Target, a VOC family protein from Bacteroidota: MEKKNYQLGQFVWADYATEQAEALKEFYKEVAGWKEHPIAMKDDAGDYQDYAMLTADNEAAGGVCHRRGVNSKIPSQWIMYIYAPDVDERLEKVLALGGKFIHGSKGKDDKYSFVIVEDPAGAVFGIGRME

Starting binder, a 90-residue minibinder: SREEELAKKEVEIPAPLYMMFFRLLLQFQKEMSKKLSDRGIKHTYKKESWPFGGLLFDEVNFYRGDKLLVAITLSMDEYGEIEEEIEYFN

The two are predicted to dock like this:
């Protein structure tokens, strides 16, 4: 299988955690012509589905997911993610330059797999290492 | 029992990780579709996802009529570590 070669700063993904995931995945199917691929999820309240969305040509489009379980604290808006091999280093730069930390998740090595941050003007985006 | 504990385990994989995981499944799907088509093999496929033991499984199976030809299964843990398996059938 071929490996993906991401470059530092490349936009690599977008997703949208929402309280209205079922209605909004249908909205985007109509507006953008997307198709859905259910992702089987489970939290303490039970089983549910998040949605990986595709274009008609089966290219990944974005994620529409519930604000449940580990995704309950993700800000409810489209969040674009840039690639960085060392997320902790990028977070330090964000903070030093007047940005803010919102949320993050750590990998096995106790370093961030991704963070969600604000730039100094309040725009929300993500930084992830895609491992 | 251990099986009961595993069946109850929550999926603790955040959305950015499992969305990228899905993109990998799509890449496998496209590569396999091309291999089958290049050999003149007509096929359909079906994708499915399920949780077990805290892992997320995502799978694409290829068919000729009702006959299973190839199964591609990926799994991801809460750290984003991925396992891949491709099985061919007669």
């Amino acid at each position: 299988m071929e490996k993906k070669n991401y470059q530092l700063g490349q936009f690599v993904w977008a997703d949208y955690a929402t309280e209205q995931a079922e209605a909004l995945k249908e909205f985007y199917k109509e507006v953008a012509g997307w198709k859905e691929h259910p992702i089987a999820m489970k939290d303490d309240a039970g089983d549910y589905q998040d949605y990986a969305m595709l274009t008609a040509d089966n290219e990944a489009a974005g994620g529409v997911c519930h604000r449940r379980g580990v995704n309950s604290k993700i800000p409810s808006q489209w969040i674009m993610y840039i690639y960085a091999p060392d997320v902790d280093e990028r977070l330090e730069k964000v903070l030093a330059l007047g940005g803010k930390f919102i949320h993050g998740s750590k990998g096995k090595d106790d370093k961030y797999s991704f963070v969600i941050v604000e730039d100094p003007a309040g725009a929300v985006f993500g930084i992830g290492r895609m491992e | 029992s251990r099986e009961e504990e595993l069946a109850k385990k929550e999926v603790e994989i955040p959305a950015p990780l499992y969305m990228m995981f899905f993109r990998l499944l799509l890449q496998f799907q496209k590569e396999m579709s091309k291999k089958l088509s290049d050999r003149g093999i007509k096929h359909t496929y079906k994708k499915e996802s399920w949780p077990f033991g805290g892992l997320l499984f995502d799978e694409v199976n290829f068919y000729r009529g009702d006959k299973l030809l190839v199964a591609i299964t990926l799994s991801m843990d809460e750290y984003g570590e991925i396992e891949e398996e491709i099985e061919y059938f007669n």

The site spanned target strands bearing W13, H37, I39, M41 and A52, together with nearby loops and the N-terminus. The binder laid its second helix across this surface, flanked by the preceding loop and its own strands. All structures and effects on binding described here were computed, not measured, and may be mistaken.

## Step 1: Positions 15 and 18

A15L+Y18W decreased predicted affinity. Leucine added contacts with target D15 and C65, but tryptophan lacked the hydrogen bonds that tyrosine had made to target D50 and N71. Either the missing bonds or the added bulk may have been responsible. The starting design remained the current lead.

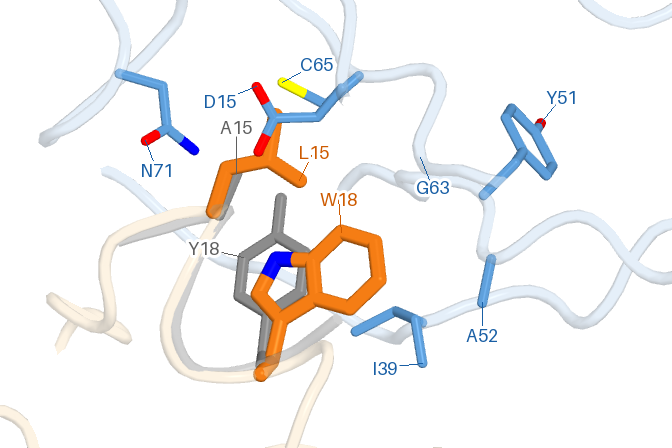
A15L+Y18W near target D15, I39, C65 and N71, with old side chains gray, new ones orange and target residues blue. These views use one predicted model apiece and draw its polar contacts as dashes; the text follows the consensus of the predictions, so the two can differ.

## Step 2: Position 22

F22Y brought a predicted loss. The ring still lay against target H37, A52 and L54, while binder L26 lost contact with target L54 and binder D58 stopped packing against target H37. The added hydroxyl probably suited this largely nonpolar patch poorly.

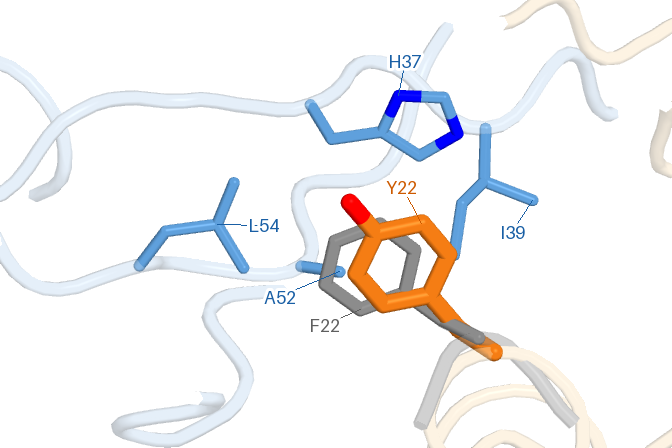
F22Y among target H37, I39, A52 and L54.

## Step 3: Positions 23 and 47

With R23L+K47I, predicted affinity increased, and this design became the current lead. Leucine gave up arginine's hydrogen bond to the target V12 backbone and rested against target V12 and W13. Isoleucine, on the first strand, kept lysine's contact with target H37. Both changes removed a charge, which may have made burial less costly, though neither was tested alone.

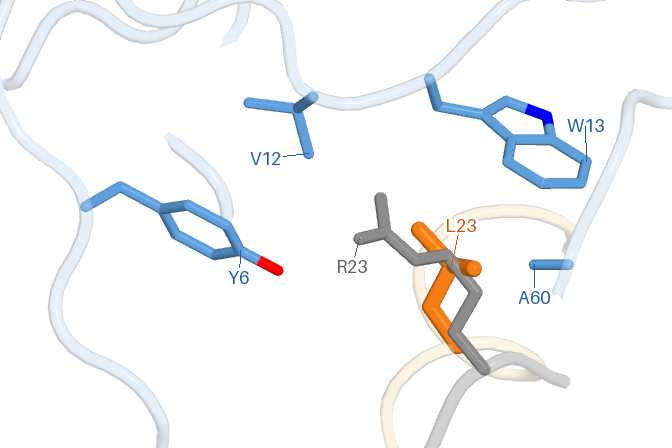
R23L beside target Y6, V12, W13 and A60.

## Step 4: Positions 8 and 51

K8D+P51F lowered predicted affinity. Aspartate lost lysine's glancing contact with target K42, while phenylalanine met target A40 and M41 as proline had. Binder V11 also lost its contact with target M41 and its backbone hydrogen bond to K42, suggesting an indirect cost in the loop.

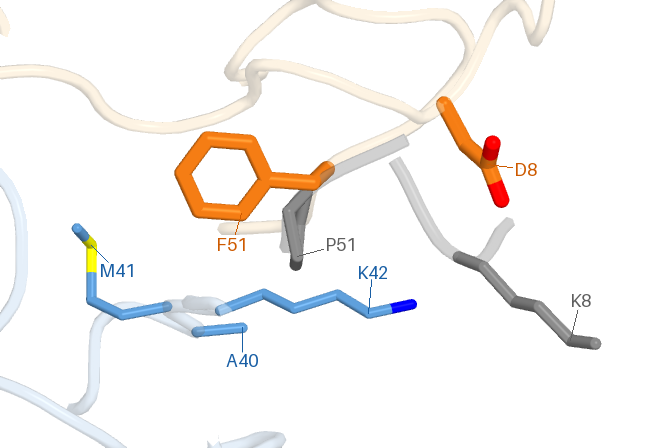
K8D+P51F with target A40, M41 and K42.

## Step 5: Positions 13 and 16

I13F+P16V produced a large predicted loss. Phenylalanine settled against target M41, which isoleucine had only grazed, and binder V11 again lost its hold on target M41 and K42. Valine kept proline's contacts with target Y81 and F114 but exchanged I74 for M130. The new ring may have displaced the loop, or proline may have helped shape the start of the helix.

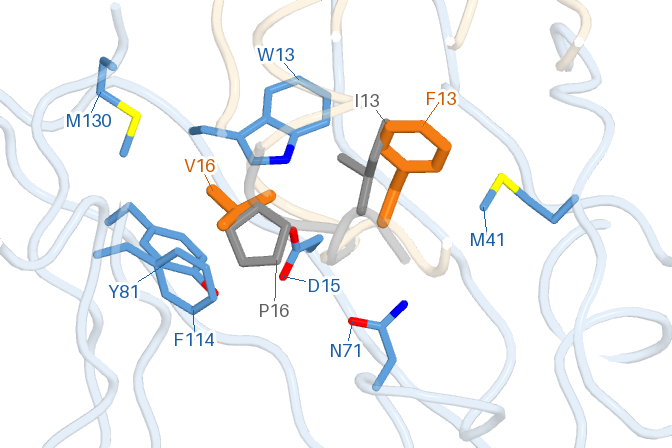
I13F+P16V near target M41, Y81, F114 and M130.

## Step 6: Positions 45 and 47

After Y45K+I47V, both on the first strand, predicted affinity decreased. Tyrosine had formed a hydrogen bond to target N58, whereas lysine found no lasting partner. Valine still touched target H37, although with a smaller side chain. Either difference could have mattered.

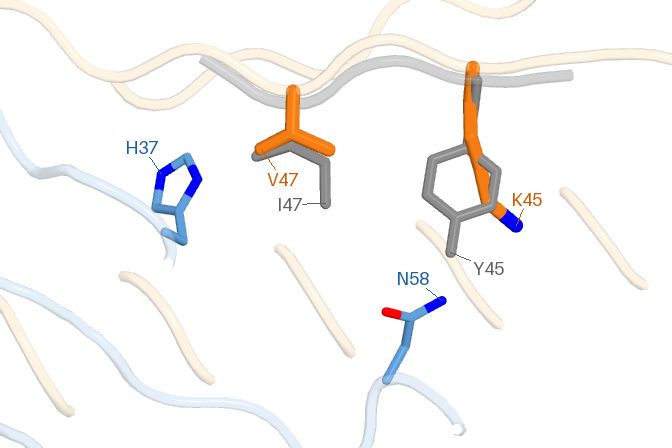
Y45K+I47V with target H37 and N58.

## Step 7: Positions 18 and 81

Y18M+E81Q left predicted affinity about the same and was not kept. Methionine lost tyrosine's hydrogen bonds but preserved its packing against target I39, M41 and D50 and added C65. Glutamine made fuller contact with target K108. The hydrogen bonds therefore seemed replaceable, perhaps because new contacts compensated.

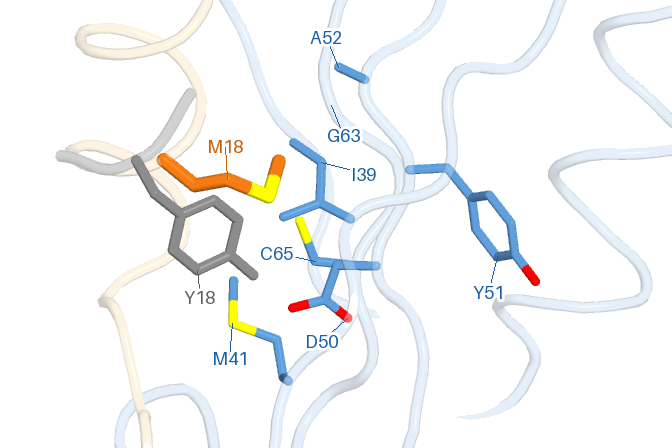
Y18M among target I39, M41, D50 and C65.

## Step 8: Position 39

R39K made no appreciable difference to predicted affinity, and the current lead stood. Neither side chain engaged the target consistently from this part of the second helix, and the positive charge was conserved.

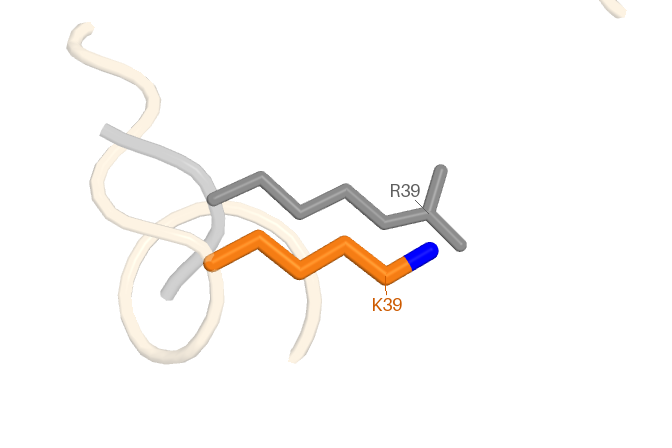
R39K, with no target residue near enough to draw.

## Step 9: Positions 17 and 18

L17I+Y18R gave a predicted loss. Isoleucine touched target F114 as leucine had. Arginine stayed against target I39 and M41 but lost the hydrogen bonds to D50 and N71. Despite its positive charge, it formed no salt bridge with target D50 and, unlike methionine, did not pack there, which may have contributed.

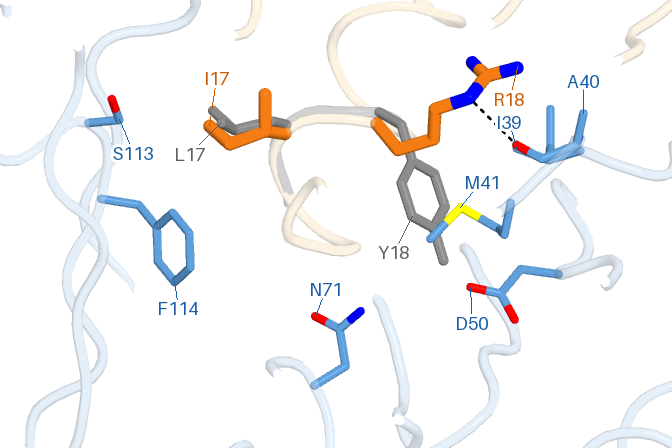
L17I+Y18R near target I39, M41, D50, N71 and F114.

## Step 10: Position 31

E31Q yielded a predicted gain and was carried into the current lead. Glutamate had touched target M1; glutamine also reached target E2 and hydrogen-bonded to its backbone. A neutral amide can donate a hydrogen bond and avoids repelling an acidic neighbor, a plausible explanation here. Target K3 also gained a contact with binder F28 and a salt bridge with binder E84.

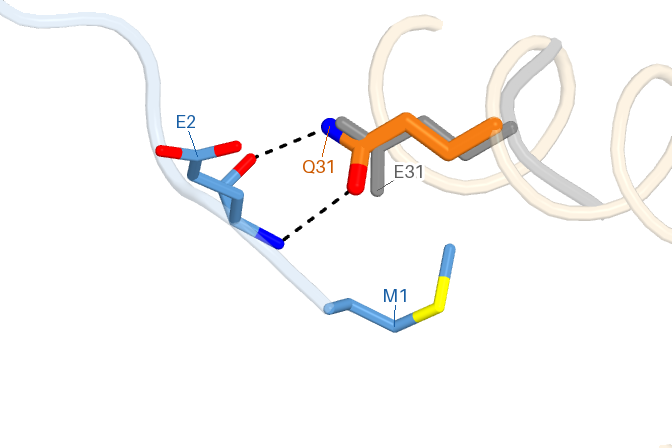
E31Q beside target M1 and E2.

## Step 11: Position 11

V11A decreased predicted affinity. Alanine touched target D43 but lost valine's packing against M41 and the backbone hydrogen bond with K42. A side-chain change had thus removed a main-chain bond, suggesting that valine held the loop in register with the target strand.

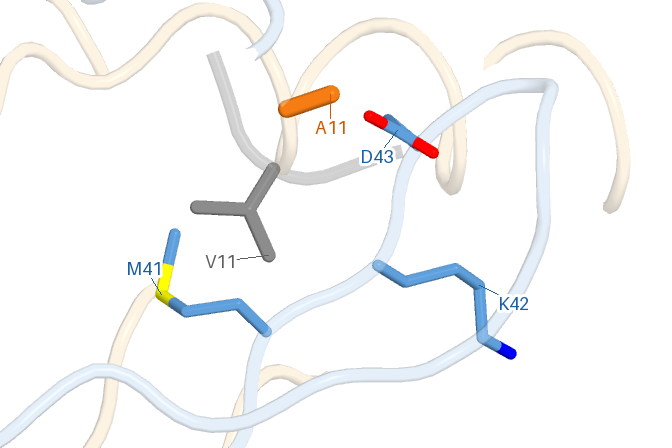
V11A with target M41, K42 and D43.

## Step 12: Positions 11 and 19

With V11Y+M19I, predicted affinity decreased sharply. Tyrosine still touched target M41 but lacked the backbone bond to K42. Isoleucine retained methionine's contacts with target W13, A52 and G63 while losing I39 and Y51. A shorter, branched side chain may have filled this space poorly, compounding the disturbance in the loop.

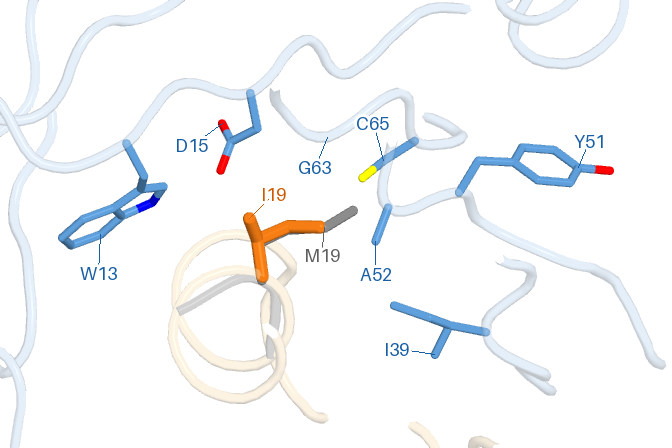
M19I among target W13, I39, Y51, A52 and G63.

## Step 13: Positions 10 and 23

E10Y+L23V led to a predicted loss. Tyrosine lay against target K42 and D43, giving up glutamate's contacts with D44. Valine still touched target W13, but the salt bridge between binder E84 and target K3 disappeared. Valine's weak preference for helices may have contributed, although the contacts did not single out a cause.

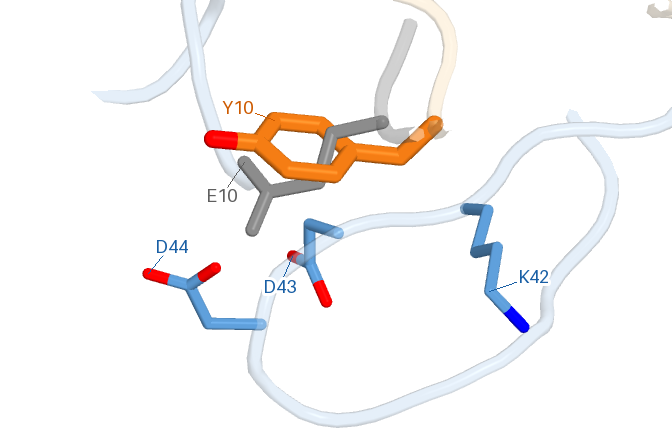
E10Y beside target K42, D43 and D44.

## Step 14: Positions 23 and 28

L23I+F28L caused a large decrease in predicted affinity. Isoleucine kept the contact with target W13 and added A60, while leucine at position 28 kept target M1 but lost K3. Binder E10 and V11 also lost contacts with target D44 and M41, respectively. These scattered shifts did not clearly explain the size of the effect.

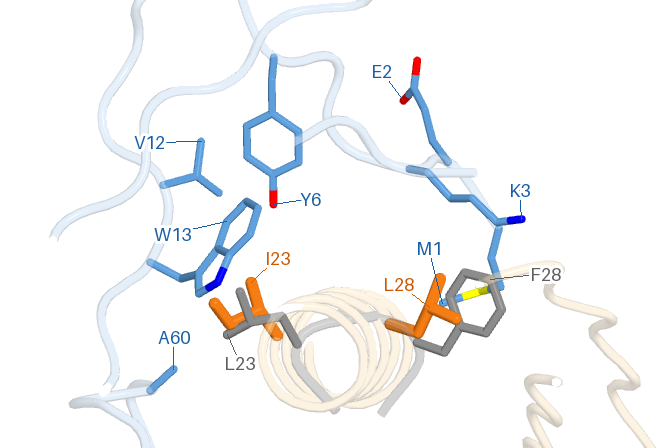
L23I+F28L near target M1, K3, W13 and A60.

## Step 15: Positions 10 and 12

E10P+E12K increased predicted affinity, and both changes entered the current lead. Proline stayed against target D43 and gave up a hydrogen bond to the D44 backbone, but it also removed a negative charge from beside that aspartate. Lysine, like the glutamate it replaced, only brushed target V70. Reduced repulsion from the acidic target loop, or a stiffer binder loop, could explain the result.

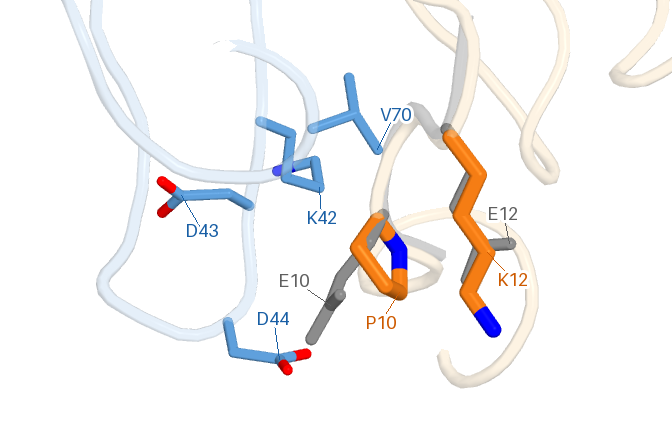
E10P+E12K with target K42, D43, D44 and V70.

## Step 16: Positions 15 and 49

A15Y+S49M resulted in a large predicted loss. The new tyrosine reached target D15, I39, D50, G63 and C65 and hydrogen-bonded to the Y51 backbone, but binder Y18 lost its bonds to target D50 and N71. Methionine also gave up serine's hydrogen bond to target H37. The added contacts may have reflected crowding more than a good fit.

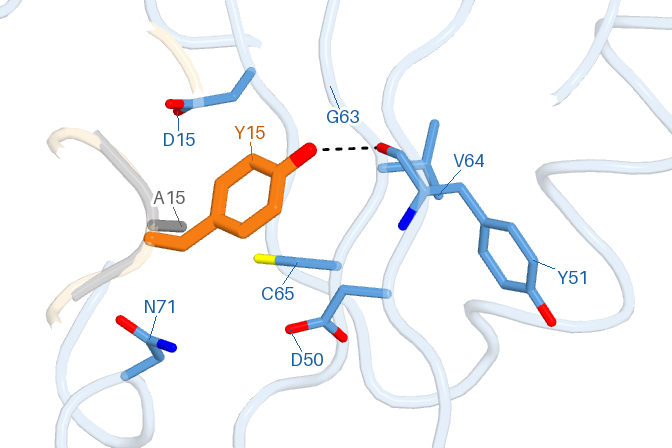
A15Y among target D15, D50, Y51, C65 and N71.

## The final design

The best design combined R23L+K47I, E31Q and E10P+E12K, for a large predicted gain over the start and a confidently modelled interface.

Final binder: SREEELAKKPVKIPAPLYMMFFLLLLQFQKQMSKKLSDRGIKHTYKIESWPFGGLLFDEVNFYRGDKLLVAITLSMDEYGEIEEEIEYFN

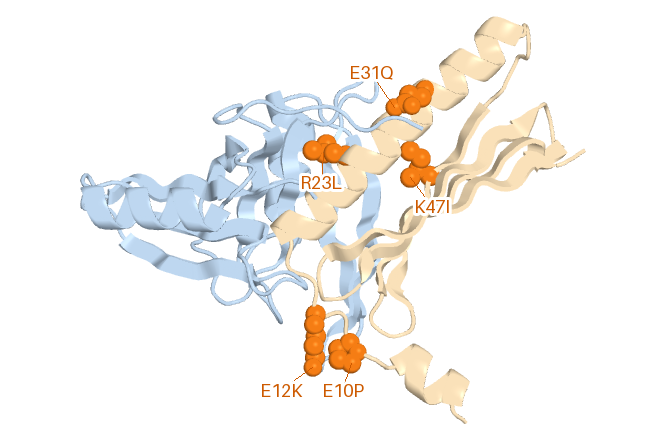
The final complex, with the target pale blue, the binder pale orange and side chains that differ from the start as orange spheres.

The binder's second helix carried the core of the interface, with P16, Y18, M19, M20, F22 and L23 covering the target's strands. The predictions favored phenylalanine over tyrosine at 22. Paired changes suggested a preference for small alanine at 15, proline at 16, flexible methionine at 19, and leucine over charged or beta-branched residues at 23. At 18, designs with tyrosine or methionine fared better than those with tryptophan or arginine.

At the edges, the predictions favored a neutral amide at binder position 31, and probably an aromatic ring at 28, against the target's N-terminus. In the binder loop they favored valine at 11, with its backbone bond to target K42, and less negative charge near target D43 and D44. Binder Y45, I47, S49 and P51 formed the preferred first strand, although each was varied only alongside another change. The predictions generally disfavored added bulk at binder positions 11, 13 and 15, where larger side chains came with the loss of existing hydrogen bonds.